# Fitting a nanobody to an anti-sigma factor antagonist

Our starting design is a 119-residue nanobody with no reliably predicted pose on its target, an anti-sigma factor antagonist from an Actinomycetota bacterium. All structures and binding changes here come from computation, not measurement.

Target sequence: MPWADDIAIFCQGRAMELDVSSRVGGSGARVNILRCSGNLDLETVDIFTGAALPLLETDGKPLIVDLSGVSFIDSMGLSGLIAALSHAREVELGLDLVVNTERVSRLLSLTGVDVLMPIHESLQGALASN

Starting nanobody: QVKLEESGGGLVQAGRSLRLSCAASEHFSNLLAIGWFRQAPGKERESVAVIHIIGGITSYADSVKGRFTISRDNAKKTLYLQMNSLKPEDTAVYYCAALPLRSRGDFSWGQGTQVTVSS

Backbone model:
Amino acid sequence: MPWADDIAIFCQGRAMELDVSSRVGGSGARVNILRCSGNLDLETVDIFTGAALPLLETDGKPLIVDLSGVSFIDSMGLSGLIAALSHAREVELGLDLVVNTERVSRLLSLTGVDVLMPIHESLQGALASN
Amino acid sequence: QVKLEESGGGLVQAGRSLRLSCAASEHFSNLLAIGWFRQAPGKERESVAVIHIIGGITSYADSVKGRFTISRDNAKKTLYLQMNSLKPEDTAVYYCAALPLRSRGDFSWGQGTQVTVSS
């Protein structure tokens, strides 16, 4: 029940917006998409994980995290991505990222995250691979 | 700021092994990630092996998979890199680097240790 945390709806004044949707991937199976906009950091990471983890644990579908709208990410935001990956591995589901900004791409490369999960330049590419 | 000090570099013949050590000034529980990076002459610095403390996930560059092993001793606050079957292309300055949990994405870097692999 999403009553405790109006999770799919962005509140005015927050630095991050989330949008949850579902699409058919290249394999013909449904894939969840979590689109993030704004900042992924200490102040927003719990909002991100509060949306991402249930999609992996209760819905049982692969997840695409679309970071194309993210303009800033720090180490706390990165910890949220790694937590999501850890959960995806526990439940044997795929986790793919969409990244098209230099700041996010550079952080993922510097931390080695880019060798842990697929990274795509577009949502279309991520869907085609699913 | 995390202080990092590498040791164990040197000259070694191809096919042989080296073990690098990195002493950290903080417990690893205060870190998001800690790892080894290298920079060969004329090349960009690249990740070699990284432990992501959150999630317990380890990553390796494709060029070193199966030959290098990253490990740590939490009590000693020490990170290791076991480098087996060394090749001339592994010649580089090797850096220990850590990303604190409460950073803005900036790594703290050691001074580096030279590894030279002769044929």
């Amino acid at each position: 029940m999403p009553w405790a945390d109006d999770i799919a709806i962005f509140c005015q004044g927050r630095a991050m917006e989330l949008d949850v949707s579902s699409r058919v991937g290249g394999s013909g199976a449904r894939v969840n998409i979590l689109r993030c906009s704004g900042n992924l950091d200490l102040e927003t990471v719990d909002i991100f994980t509060g949306a991402a983890l249930p999609l992996l644990e209760t819905d049982g579908k692969p997840l695409i995290v679309d970071l194309s709208g993210v303009s800033f990410i720090d180490s706390m935001g990165l910890s949220g991505l790694i937590a999501a990956l850890s959960h995806a591995r526990e439940v044997e589901l795929g986790l793919d990222l969409v990244v098209n900004t230099e700041r996010v791409s550079r952080l993922l490369s510097l931390t080695g995250v880019d060798v842990l999960m697929p990274i795509h330049e577009s949502l279309q590419g991520a869907l085609a691979s699913n | 700021q995390v202080k990092l000090e590498e040791s164990g570099g040197g000259l070694v013949q191809a096919g042989r092994s080296l073990r690098l050590s990195c002493a950290a000034s903080e417990h690893f529980s205060n870190l998001l990630a800690i790892g080894w990076f290298r920079q060969a002459p004329g090349k960009e610095r690249e990740s070699v092996a990284v432990i992501h403390i959150i999630g317990g996930i380890t990553s390796y560059a494709d060029s070193v998979k199966g030959r290098f092993t990253i490990s740590r001793d939490n009590a000693k606050k020490t990170l290791y890199l076991q480098m087996n079957s060394l090749k001339p292309e592994d010649t580089a300055v090797y850096y220990c680097a850590a990303l604190p949990l409460r950073s803005r994405g900036d790594f703290s870097w050691g001074q580096g240790t030279q590894v030279t692999v002769s044929s």

Residues are numbered sequentially along each chain, not by an antibody scheme. Substitutions are always in the nanobody, and each variant is built on and compared with the best design so far.

## Across the CDR loops

Is binding worse or better with L32Y/S59E/S103T/F107S, which changes all three CDRs at positions with no established contacts?

Prediction: Worse. The variant still lacks a dependable pose, so contacts cannot explain the drop.

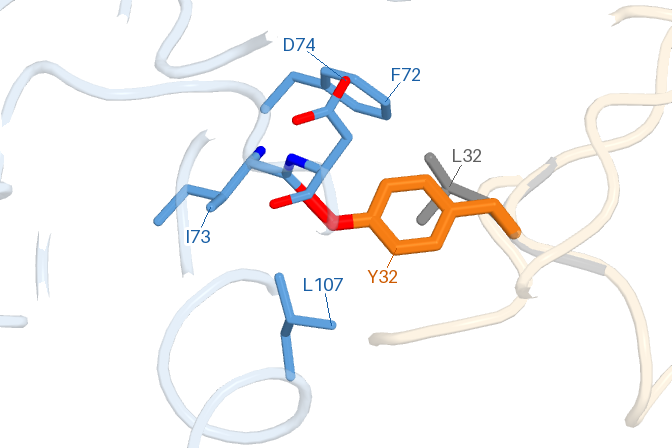
L32Y near target F72, I73, D74 and L107, with the old binder laid onto the new pose (old side chain gray, new orange, target blue). These views use one predicted model apiece and draw its polar contacts as dashes; the text follows the consensus of the predictions, so the two can differ.

L32V/R102Y shrinks a CDR1 side chain and swaps a CDR3 charge for an aromatic ring, again with no known contacts to go on. Keep or toss?

Prediction: Keep; binding improves greatly, and this becomes the best design so far. A defined pose appears, with V32 against target S75 and Y102 against target L42. A compact residue at 32 may let the loops approach, though either substitution could be responsible.

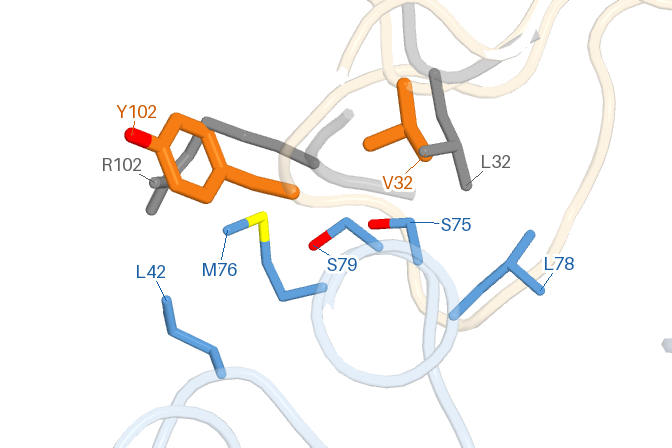
L32V/R102Y with target L42, S75, M76, L78 and S79.

Does S59T/R104K strengthen or weaken the complex? In CDR2, S59 rests on target L116, while CDR3's R104 lies against target F72.

Prediction: It weakens it sharply. T59 still meets L116, but K104 trades F72 for a backbone hydrogen bond with target R103, and nanobody W109 leaves target L110. These conservative swaps seem to shift the fit.

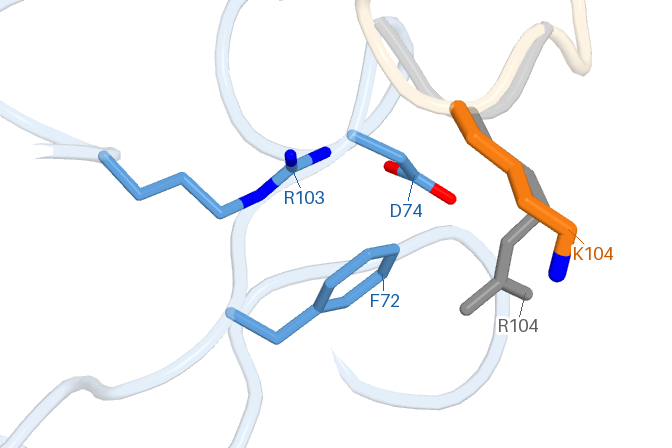
R104K with target F72, D74 and R103.

How does Y102H/S103L change binding? Y102 sits against target L42, and S103 makes backbone hydrogen bonds with target S75.

Prediction: It erodes binding badly. H102 gains a backbone hydrogen bond with S75 and L101 meets target M76, but L103 only grazes target L42 and D74. Nanobody I57, R104 and W109 also lose contacts. Leucine may be too bulky for the approach to S75.

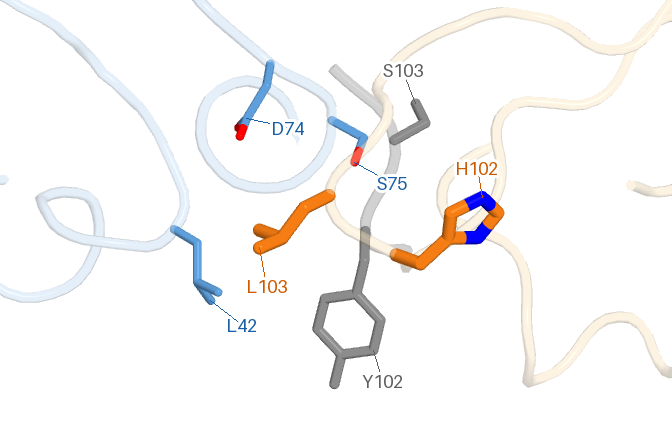
Y102H/S103L with target L42, D74 and S75.

## CDR2 and the helical face

G55 skims target I82 and S86, while I57 nestles among target I82, L85, S86 and L116. Is binding worse or better with G55Y/I57A?

Prediction: Much worse, with no reliable pose. Alanine probably leaves this largely hydrophobic patch uncovered, and tyrosine may restrict a loop that needs glycine's flexibility.

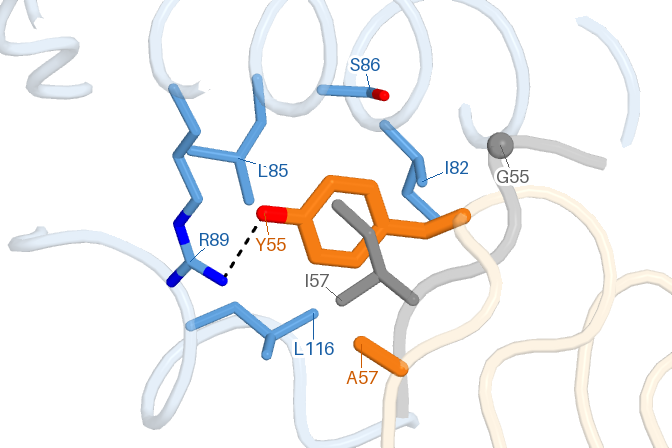
G55Y/I57A with target I82, L85, S86, R89 and L116.

I54M/I57D changes that same I57, along with I54, which contacts target S79. Keep or toss?

Prediction: Toss; binding falls steeply and the pose becomes uncertain. Burying a carboxylate among leucines and isoleucine is costly, making D57 the likelier cause, though M54 is not tested alone.

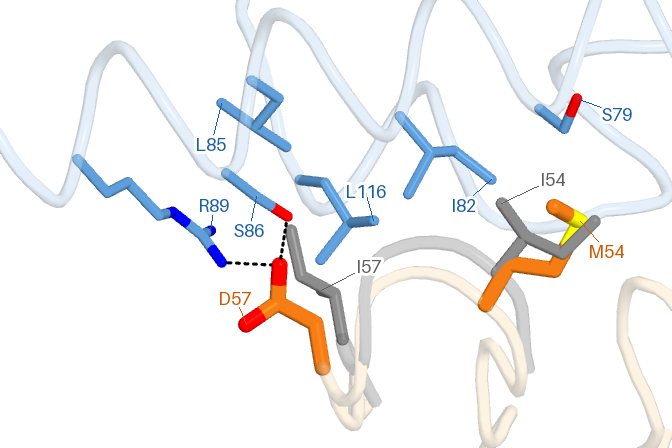
I54M/I57D with target S79, I82, L85, S86, R89 and L116.

## CDR3 and its neighbors around target S75

Does G55K/L99M/L101D/R104K strengthen or weaken the complex? G55 brushes target I82 and S86, L99 rests on target S75, L101 grazes target S75 and M76, and R104 meets target F72.

Prediction: It weakens it greatly, leaving no clear pose. Two new charges beside partly hydrophobic surfaces may be hard to accommodate, but the four effects cannot be separated.

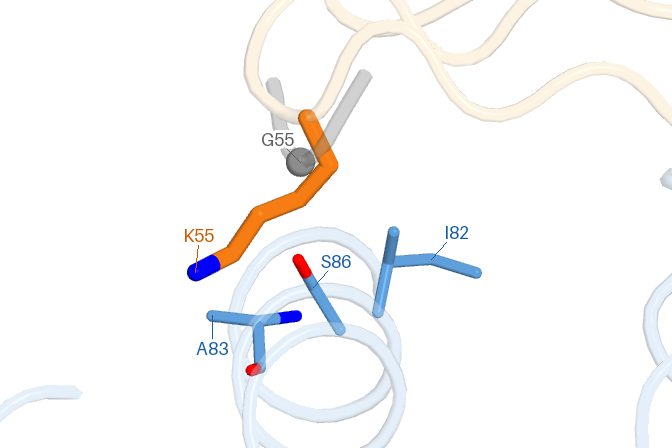
G55K near target I82, A83 and S86, with the variant laid onto the earlier pose.

What does V32L/V50Y/L101N/Y102Q do to binding? V32 contacts target S75 and Y102 target L42, while V50 just reaches target T111 and L101 skims target S75 and M76.

Prediction: It erodes binding severely, and the pose is no longer trustworthy. Leucine at 32 again coincides with uncertain docking, hinting at limited room, although the other substitutions could contribute.

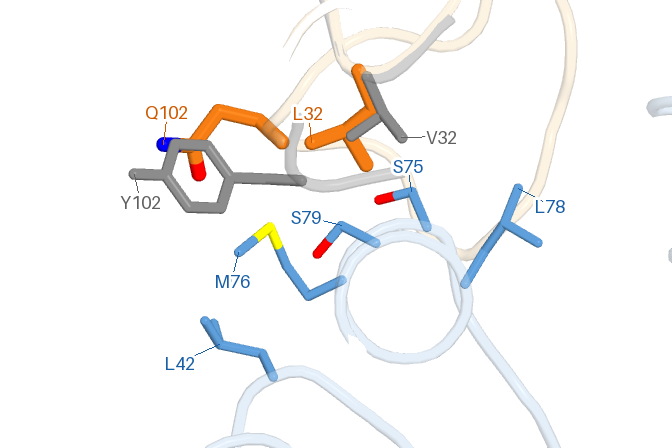
V32L/Y102Q near target L42, S75, M76, L78 and S79, with the variant laid onto the earlier pose.

## From target T111 back to S75

A33, in CDR1, has no consistent target contact. Is binding worse or better with A33L?

Prediction: Better, and L33 is carried forward. It reaches target T111, probably filling space that alanine leaves empty. The gain comes even though I57 loses target I82 and S103 loses its backbone-to-backbone bond with target S75.

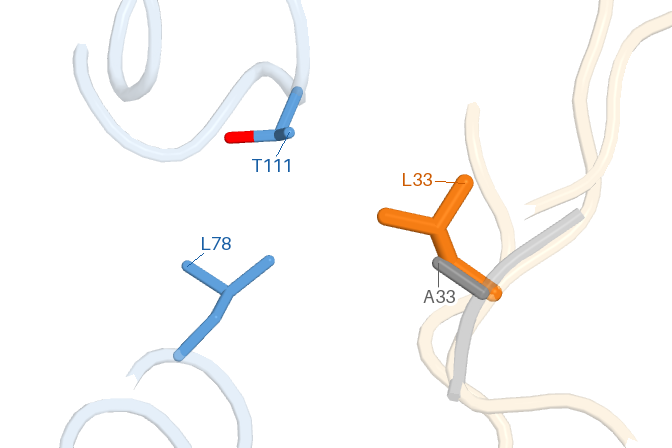
A33L with target L78 and T111.

S59 lies against target L116, and CDR3's F107 covers target L110 and T111. Do we keep or toss S59E/F107Y?

Prediction: Toss; binding worsens greatly, and no pose is convincing. Both substitutions add size and polarity against mostly nonpolar surfaces, where a charge or hydroxyl may find no partner.

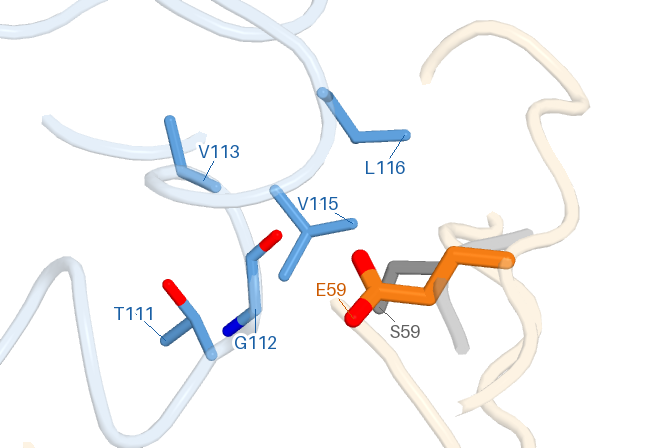
S59E with target T111, G112, V113, V115 and L116.

Does L101S strengthen or weaken the complex, given that L101 only brushes target S75 and M76?

Prediction: Neither, so L101 stays. S101 makes a backbone hydrogen bond with S75. The leucine side chain apparently contributes little here.

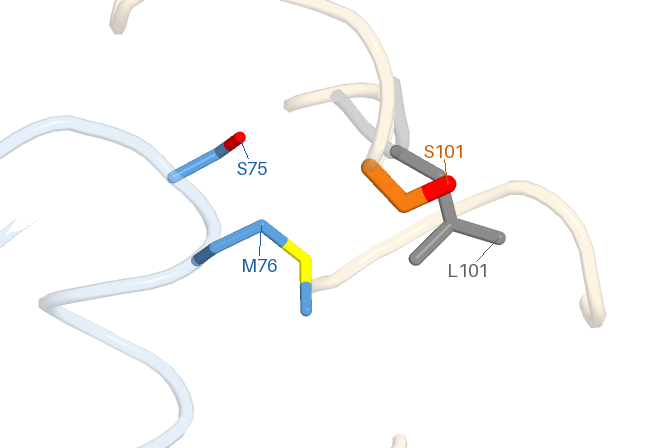
L101S with target S75 and M76.

How does I54L/L99R/L101R/Y102K affect binding? I54 meets target S79, and L99 and L101 touch target S75, the latter lightly, along with M76. Y102 covers target L42 and M76 and has a backbone hydrogen bond with S75.

Prediction: Binding drops drastically, with no dependable pose. Three clustered positive charges probably suit this largely uncharged surface poorly.

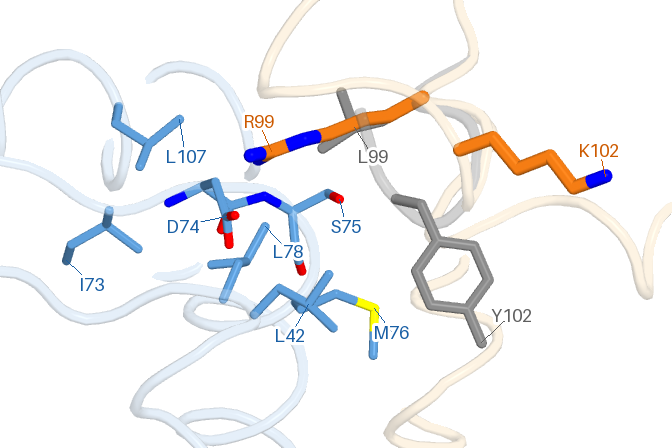
L99R/Y102K near target L42, I73, D74, S75, M76, L78 and L107, with the variant laid onto the earlier pose.

Is binding worse or better with L31F/V32A/Y102G/R104S? L31 has no steady contact, V32 rests on target S75, Y102 meets target L42, M76 and S75, and R104 now forms a salt bridge with target D74.

Prediction: Neither; it is about the same, and the variant is set aside. F31 stays clear, S104 grazes target F72, and I57 regains target I82. A32 still contacts S75, and G102 keeps the backbone hydrogen bond there. Close approach to S75 may matter more than the ring or salt bridge.

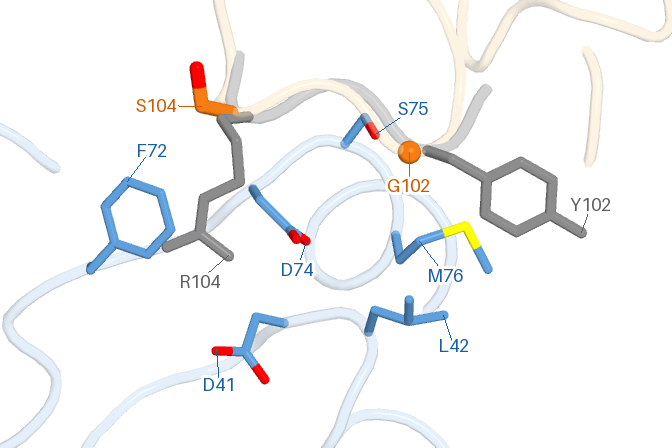
Y102G/R104S with target D41, L42, F72, D74, S75 and M76.

## Around target I82

G55 lightly touches target I82 and S86, and S103 has a backbone hydrogen bond with target S75. Is G55Y/S103T one to keep or toss?

Prediction: Toss; binding worsens. Y55 lies across target I82, A83 and S86, and T103 adds a backbone-to-backbone bond with S75, while I54 loses target S79. The added contacts do not explain the decline; loop strain is one possibility.

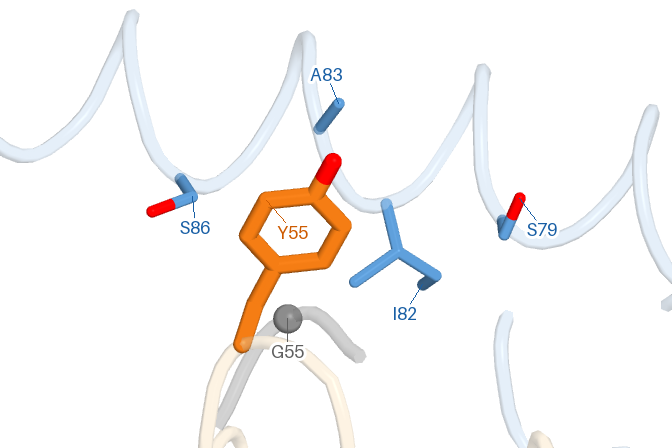
G55Y with target S79, I82, A83 and S86.

Does H52F/T58I strengthen or weaken the complex? In CDR2, H52 contacts target I82 and T111 and hydrogen-bonds to T111's backbone, while T58 skims target L116.

Prediction: It strengthens it, giving a new best design so far. F52 gives up the hydrogen bond but spans target I82, T111, V113 and L116, whereas I58 remains peripheral. V32 gains target S79 as I54 loses it, and S103 adds a hydrogen bond to target S75. The nonpolar ring in a hydrophobic patch is the likelier contributor, though it is not tested alone.

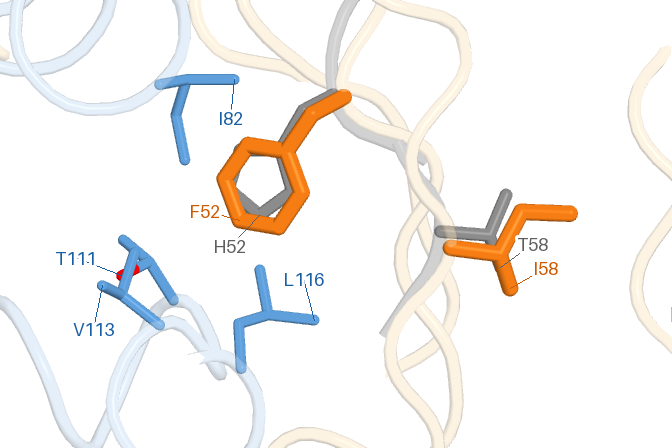
H52F/T58I with target I82, T111, V113 and L116.

## CDR3 between target F72 and L110

What happens to binding with S103Q/F107I? S103 hydrogen-bonds to target S75, and F107 covers target L110 and T111.

Prediction: It erodes. Q103 meets target L42 instead of bonding to S75, I107 only grazes F107's partners, and R104 loses its salt bridge to target D74. Glutamine may be too long, and isoleucine the wrong shape.

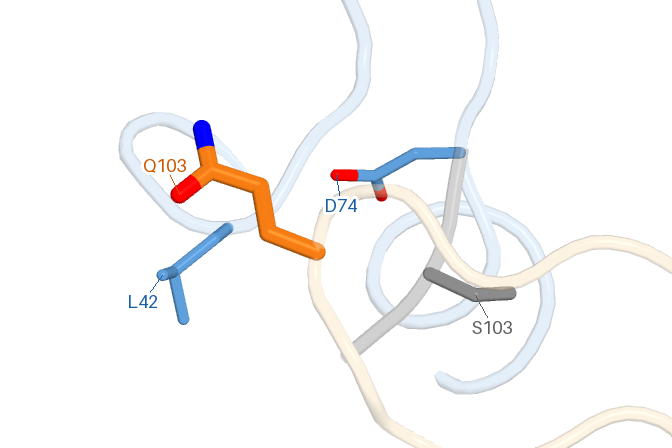
S103Q with target L42 and D74, the old binder laid onto the new pose.

Is binding worse or better with F107L alone, replacing the ring that lies on target L110 and T111?

Prediction: Neither, so F107 stays. The leucine holds target L110 but not T111, and S103 regains its backbone-to-backbone bond with target S75. Aromaticity seems unnecessary here.

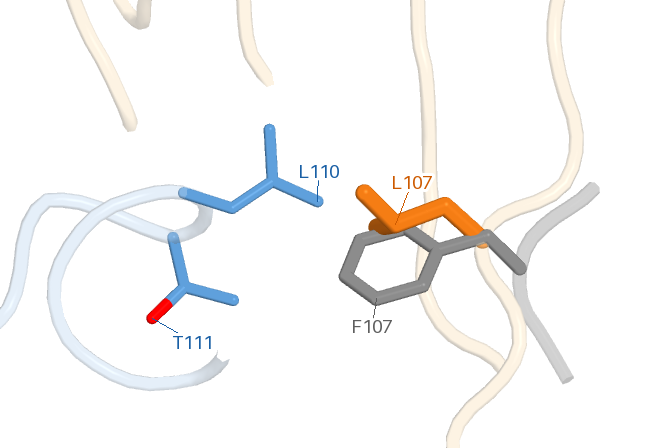
F107L with target L110 and T111.

Do we keep or toss G56D/R104D/G105P/F107L? G56 has no steady contact, R104 forms salt bridges with target D41 and D74, G105 brushes target D74 and S75, and F107 covers target L110 and T111.

Prediction: Keep; binding improves, and all four substitutions are carried forward. D56 makes no lasting contact, and D104 only skims target F72 and S75. P105 settles against target F72, D74 and L107, nanobody L107 holds target L110, and S103 recovers its backbone-to-backbone bond with S75. Proline's packing and rigidity may outweigh the lost salt bridges, but its effect is not isolated.

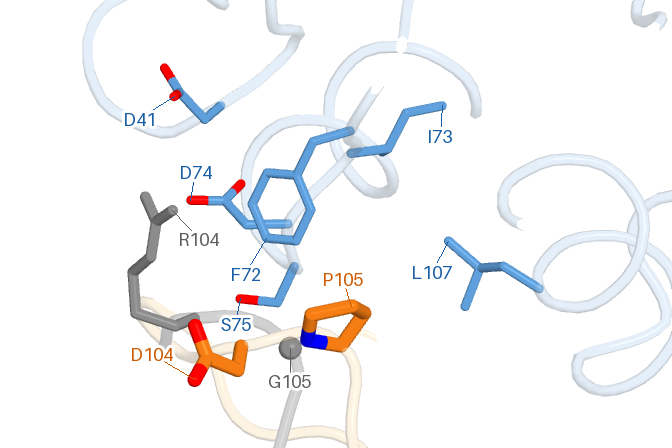
R104D/G105P with target D41, F72, I73, D74, S75 and L107.

## What this target wants

The best design overall carries L32V/A33L/H52F/G56D/T58I/R102Y/R104D/G105P/F107L. It has a confidently modelled interface and is predicted to bind far better than the start.

Final nanobody: QVKLEESGGGLVQAGRSLRLSCAASEHFSNLVLIGWFRQAPGKERESVAVIFIIGDIISYADSVKGRFTISRDNAKKTLYLQMNSLKPEDTAVYYCAALPLYSDPDLSWGQGTQVTVSS

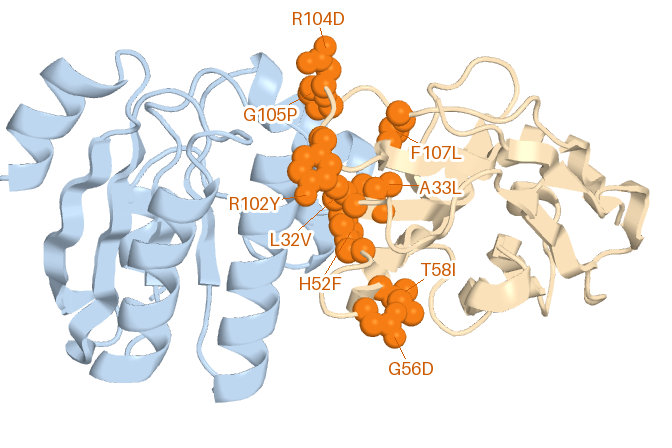
The final complex, with the target pale blue, the nanobody pale orange and side chains that differ from the start as orange spheres.

The predictions favor hydrophobic coverage of the target's helices. Nanobody F52, I54 and I57 cover the face from target I82 to L116, L33 reaches target T111, and framework F37 joins leucine at 107 on target L110. Phenylalanine also serves at 107.

Around target S75, they favor a close fit, with a small residue at nanobody position 32, L99 alongside, and backbone hydrogen bonds involving P100, Y102 and S103. P105 sits beside target F72. Positions 101, 102 and 104 allow some variation, and the salt bridges from 104 appear dispensable.

The predictions disfavor bulk at nanobody position 32, shortening or charging I57, clustering positive charges in CDR3, and enlarging G55, S59 or S103. These warnings come from combined substitutions, so blame for any one position remains an inference.